User: The target is a DUF1844 domain-containing protein from a Marinimicrobia bacterium: MALESKLTEQQLFDQLVSSLVHSAWVYLGTMKNPMNDKLEKDLEQASIQIDMLDMIYKRMTGSLSQDEEKFFSENIHALKMNYVEQKNNPNEKNGINSNNNHKEKKS
The starting design is a 63-residue minibinder: SEFVAALKRFFASHVREVRARGGPNAEEVVKAALSMLRFELKSYAPEVPEEEIERILEEVAAQ
What does the site look like?

Expert: Two binder helices meet the target. On helix 1, F10, H14, E17 and R21 face a target loop containing T30, M31 and K32. Helix 2 lies along the target's helices, placing V29 against target W25, A32 and S35 by N75, M36 against V21 and H22, F39 against D14 and F71, and Y44 against Q15. All structures, and every verdict on whether a mutation changes binding, are computed rather than measured.

User: Each round builds on the running best, initially the starting design. What does E40->T do in helix 2?

Expert: It is predicted to weaken binding. Binder E40 only grazes target S18 and H22, and the threonine variant cannot be placed reliably, so the contacts leave the loss unexplained.

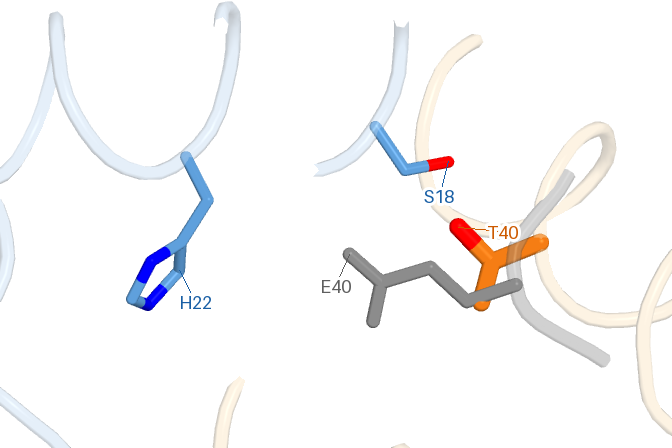
E40->T near target S18 and H22, with the old side chain gray, the new one orange and target residues blue. Each close-up shows one of several predicted models, with close polar atoms joined by dashes; some don't hold up in repeat predictions, and the text doesn't count them.

User: What about F11->I in helix 1?

Expert: This variant is a poorer predicted binder. A glancing contact with target M31 becomes an equally faint one with H22. New hydrogen bonds, from binder H14 to the target T30 backbone and from binder S35 to target E74, do not compensate.

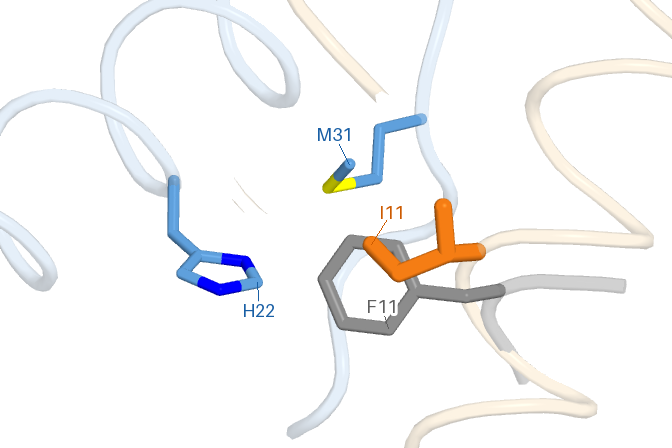
F11->I beside target H22 and M31.

User: And A32->L in helix 2?

Expert: It is predicted to be very damaging. The alanine sits against target N75, and with leucine no dependable bound arrangement emerges. There is probably too little room here for a larger, branched side chain.

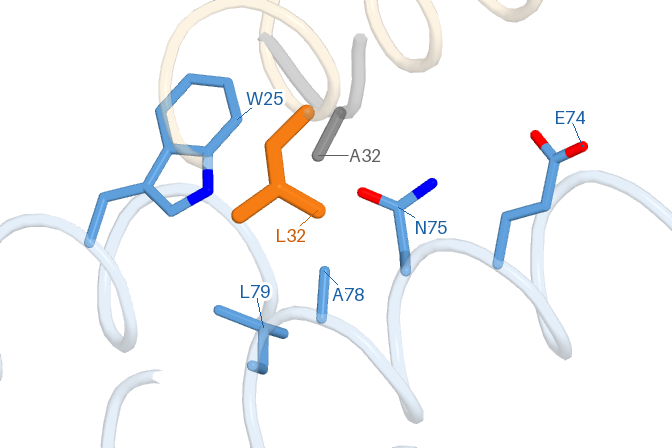
A32->L among target W25, E74, N75, A78 and L79.

User: How does F11->V fare?

Expert: It is predicted to diminish binding. Valine keeps no consistent contact with the target, and binder S35 loses its hydrogen bond to target N75. Since isoleucine also falls short, phenylalanine may support helix 1 better than smaller, beta-branched residues do.

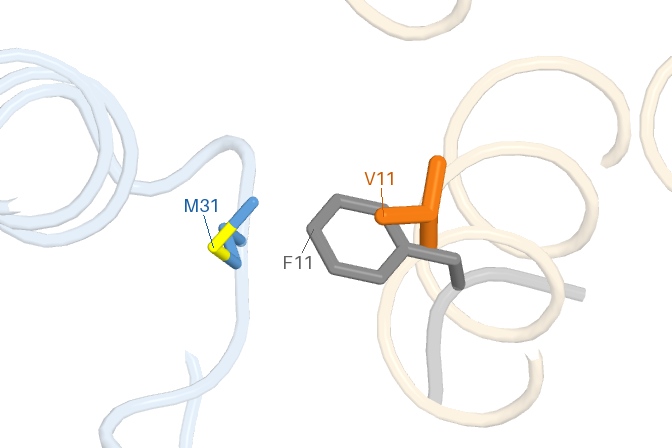
F11->V with target M31.

User: What happens with S43->R, late in helix 2?

Expert: It is predicted to weaken binding. Serine hydrogen-bonds to target Q15, whereas arginine lies against D14 and Q15 without that bond. Binder Y44 also loses its contact with Q15, suggesting that the long side chain gets in its neighbour's way.

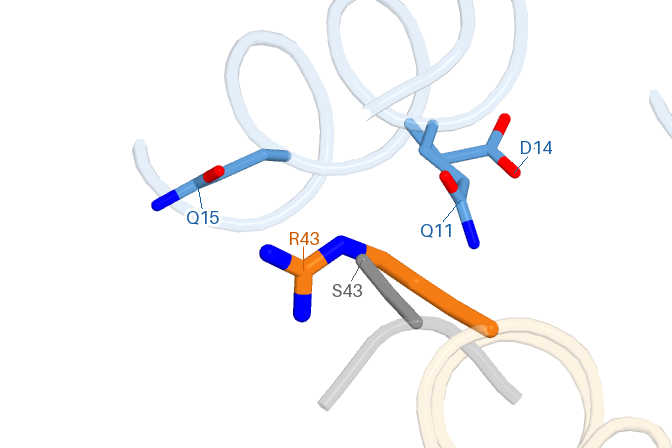
S43->R near target Q11, D14 and Q15.

User: And N25->Y, in the loop between the binder's helices?

Expert: It is predicted to be tolerated, with binding about unchanged. Asparagine skims target M81, N82 and E85, while tyrosine rests against M81 and E85. The closer packing brings no clear benefit, so the starting design remains the running best.

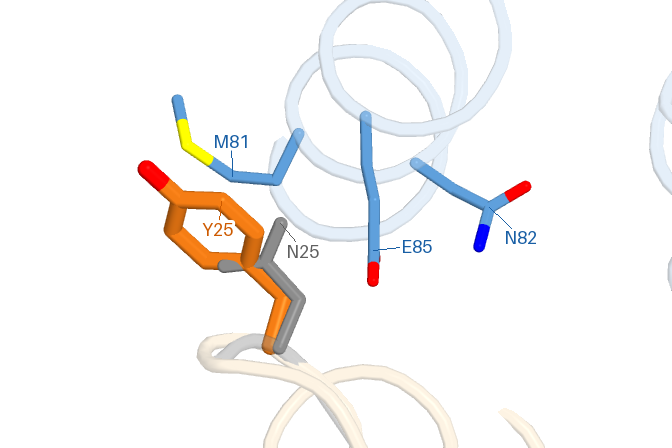
N25->Y beside target M81, N82 and E85.

User: What does M36->N do in the middle of helix 2?

Expert: The variant is a far poorer predicted binder. Methionine nestles against target V21 and H22, and the asparagine variant has no trustworthy placement. A short polar amide probably cannot replace that flexible, nonpolar chain.

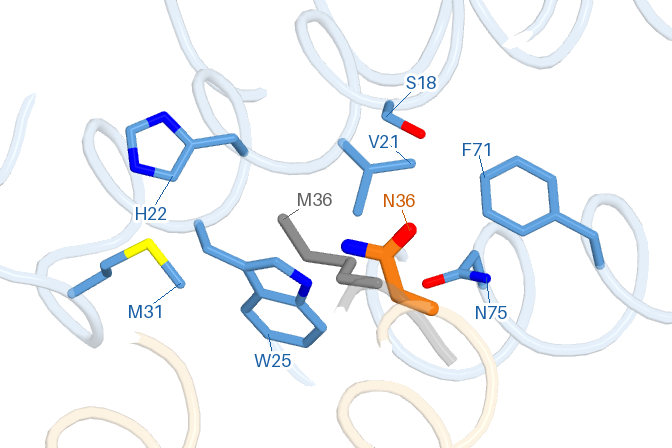
M36->N among target S18, V21, H22, W25, M31, F71 and N75.

User: How about R21->Q in helix 1?

Expert: It is predicted to diminish binding. Arginine donates a hydrogen bond to the backbone of target T30, while glutamine contacts target I96 instead. Binder M36 gains contacts with target S18 and F71, but losing the link to the loop seems to matter more.

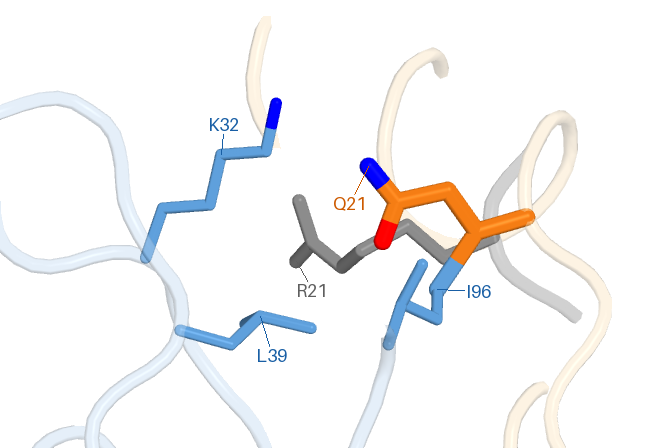
R21->Q near target K32, L39 and I96, with the old binder superimposed on the new pose.

User: And E17->D, one turn earlier?

Expert: It is predicted to boost binding greatly, and this variant becomes the running best. Glutamate both leans on target K32 and forms a salt bridge with it; aspartate keeps just the bridge. The contacts do not explain so large a gain, though a shorter side chain may give up less flexibility to pair the charges.

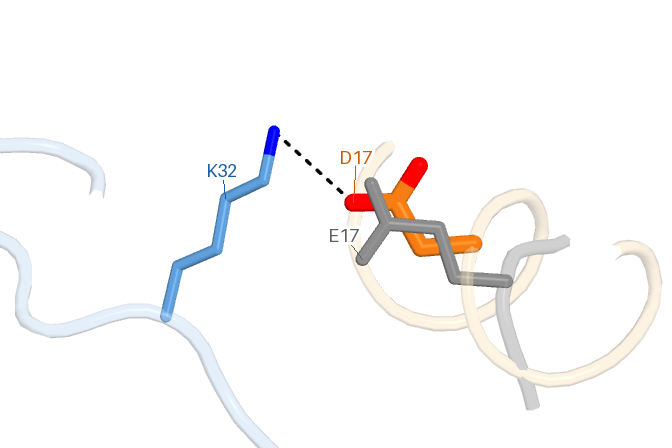
E17->D with target K32.

User: With D17 carried forward, what does F10->Q do in helix 1?

Expert: It is predicted to weaken binding sharply. In the running best, the phenylalanine ring lies against target M31, a good nonpolar match. Polar glutamine probably suits that surface badly, although its complex is too uncertain to interpret.

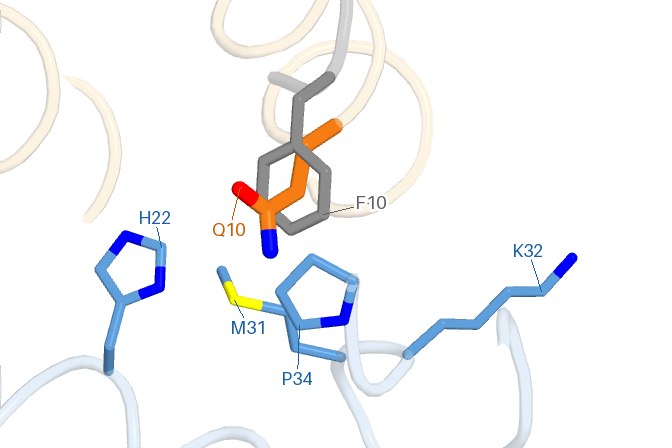
F10->Q near target H22, M31, K32 and P34.

User: What about H14->R in the same helix?

Expert: It is predicted to be highly damaging. Histidine fits against target T30 and M31, and the arginine variant finds no convincing position. A compact ring may suit this loop better than a long, charged chain.

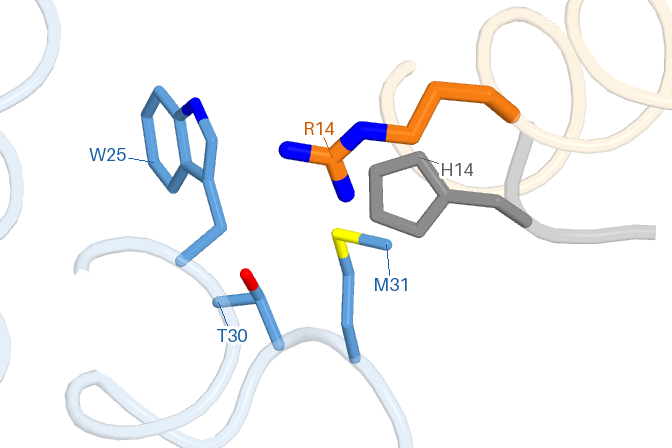
H14->R beside target W25, T30 and M31.

User: And F10->H?

Expert: This is a much poorer predicted binder. Histidine still meets target M31 and adds P34, but binder R21 loses its hold on target T30 and L39, and binder F39 parts from target V17. The smaller, more polar ring may shift how the binder sits.

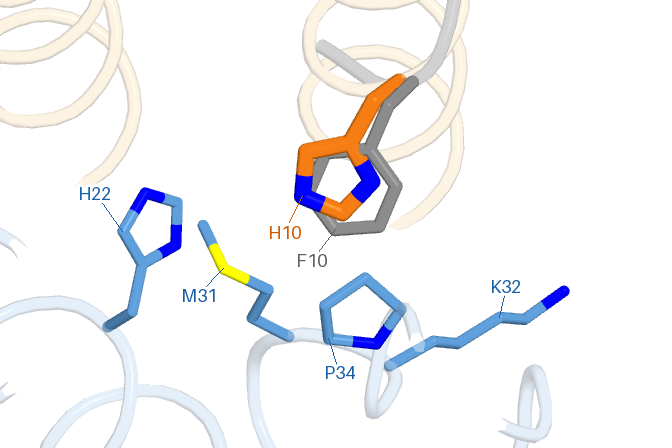
F10->H with target H22, M31, K32 and P34.

User: What does Y44->F do at the end of helix 2?

Expert: It is predicted to strengthen binding and joins D17 in the running best. Tyrosine contacts target Q15 and hydrogen-bonds to S18. Phenylalanine gives up that bond and lies against Q11, D14 and Q15, while binder F39 loses contact with target V17. Removing the hydroxyl may free the ring to settle more snugly along the target helix.

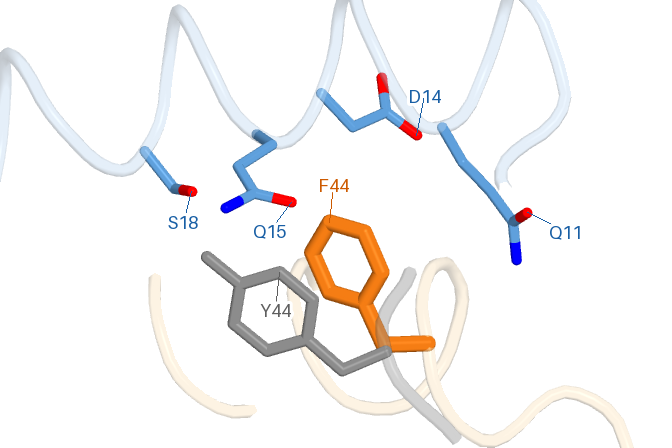
Y44->F near target Q11, D14, Q15 and S18.

User: On that background, how does V29->Q fare, early in helix 2?

Expert: It is predicted to diminish binding. Valine touches both target W25 and T30, whereas glutamine keeps only W25. A compact nonpolar group seems the better fit beside the tryptophan ring.

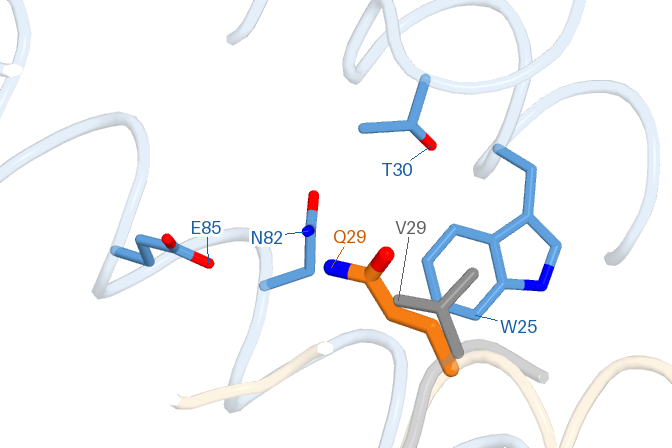
V29->Q among target W25, T30, N82 and E85.

User: And S35->D, further along that helix?

Expert: It is predicted to be severely damaging. Serine's hydrogen bond to target N75 disappears, and aspartate brings a negative charge close to target E74. Repulsion and the lost bond probably outweigh a new contact between binder M36 and target S18.

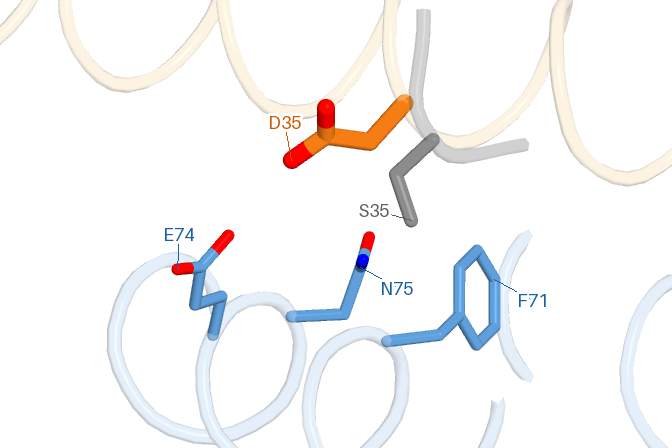
S35->D beside target F71, E74 and N75.

User: What about M36->Q?

Expert: It is predicted to weaken binding greatly. In the running best, methionine reaches target V21, H22, M31 and F71. Glutamine retains V21 and H22 and hydrogen-bonds to the latter, but loses M31 and F71, while binder V29 separates from target T30. The added bond apparently cannot repay the lost nonpolar packing.

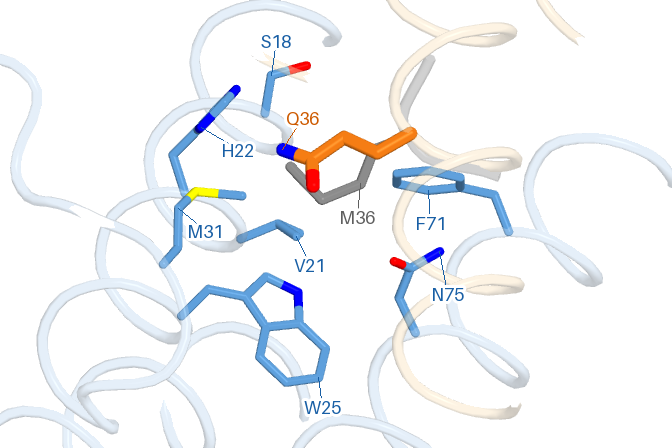
M36->Q with target S18, V21, H22, W25, M31, F71 and N75.

User: And M36->A?

Expert: This too is a far poorer predicted binder, with no reliable bound structure. A methyl group is unlikely to span the surface that methionine covers. Together with the asparagine and glutamine rounds, this suggests that the position needs both reach and nonpolar character.

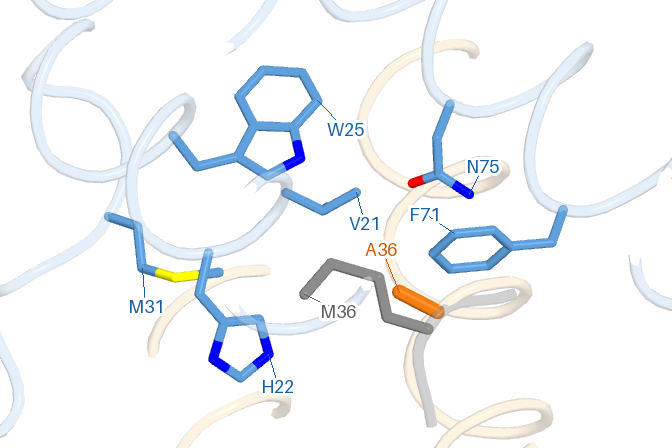
M36->A among target V21, H22, W25, M31, F71 and N75.

User: How does F10->M turn out?

Expert: It is predicted to diminish binding sharply. Methionine contacts target H22 in place of M31. Binder D17 loses its salt bridge to target K32, and binder R21 lets go of T30 and L39, although binder M36 and E40 gain contacts with target S18 and H22, respectively. Being nonpolar seems insufficient here, and phenylalanine's shape may keep helix 1 aligned with the loop.

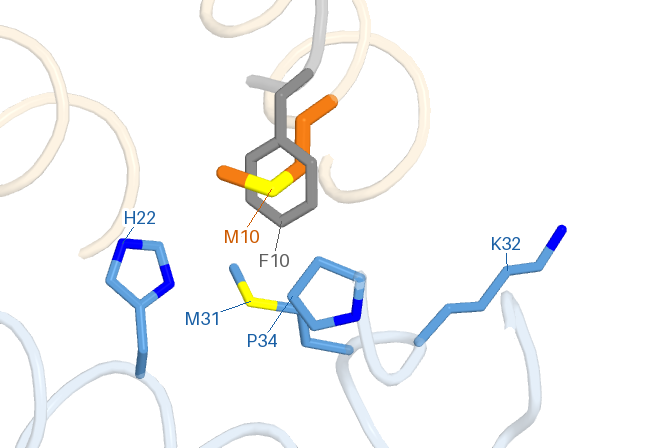
F10->M beside target H22, M31, K32 and P34.

User: What does N25->T do in the binder's loop?

Expert: It is predicted to be advantageous and is kept. In the running best, asparagine touches and hydrogen-bonds to target E85. Threonine rests against M81 and E85, hydrogen-bonds to N82 and E85, and also bonds to E85 through its backbone. Binder V29 gains contact with target N82, and binder M36 with S18. Since tyrosine's packing makes little difference on the starting background, the added hydrogen bonds are a plausible source of the gain.

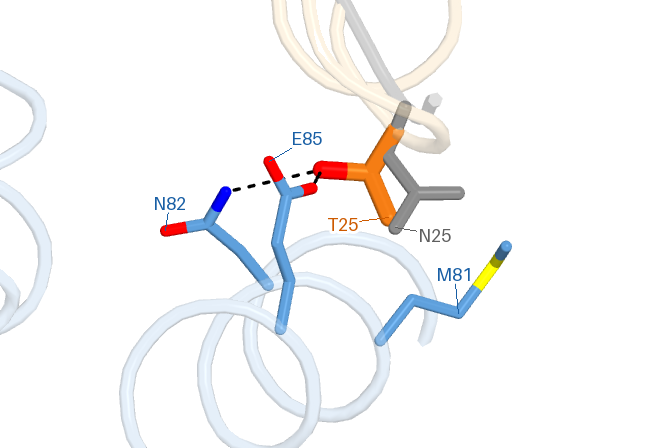
N25->T near target M81, N82 and E85.

User: Which design is best overall?

Expert: The one carrying E17->D + N25->T + Y44->F: SEFVAALKRFFASHVRDVRARGGPTAEEVVKAALSMLRFELKSFAPEVPEEEIERILEEVAAQ
It is a far better predicted binder than the starting design, and its interface is modelled with confidence.

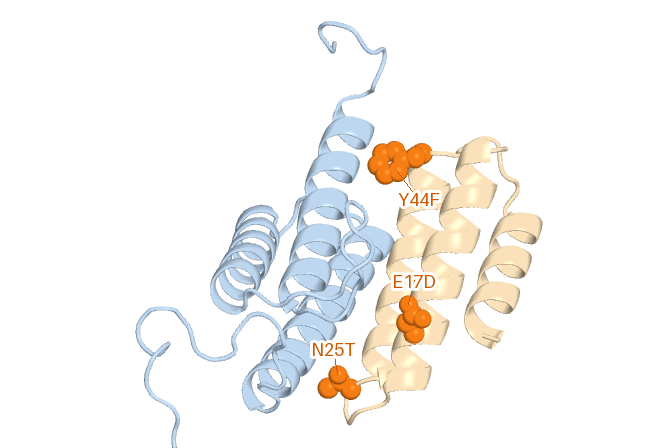
The final complex, with the target pale blue, the binder pale orange and the side chains from E17->D + N25->T + Y44->F as orange spheres.

User: So what does this target want from a binder?

Expert: The predictions favor a nonpolar centre with well-placed polar groups around it. On binder helix 2, that means a long, nonpolar M36 against target V21, H22 and F71, a compact V29 beside W25, a small residue at 32, a neutral S35 bonding to N75, and phenylalanine at 44 against D14 and Q15. Binder E40, which ends up hydrogen-bonded to target H22, is preferred over threonine. Binder F39 against target F71, and binder K42 paired with D67, also belong to the final interface, though neither is varied.

Facing the target loop, the predictions favor the rings of binder F10 and H14 against M31, a short acidic D17 paired with K32, and R21 reaching the T30 backbone. In the binder's own loop, they favor a small hydrogen-bonding T25 beside target N82 and E85.

They disfavor polar or short side chains at binder position 36, extra bulk at 32, a negative charge at 35, arginine at 14 or 43, glutamine at 21 or 29, and smaller branched residues at 11. At binder position 10, they favor keeping phenylalanine, since neither a polar ring nor a flexible chain stands in for it.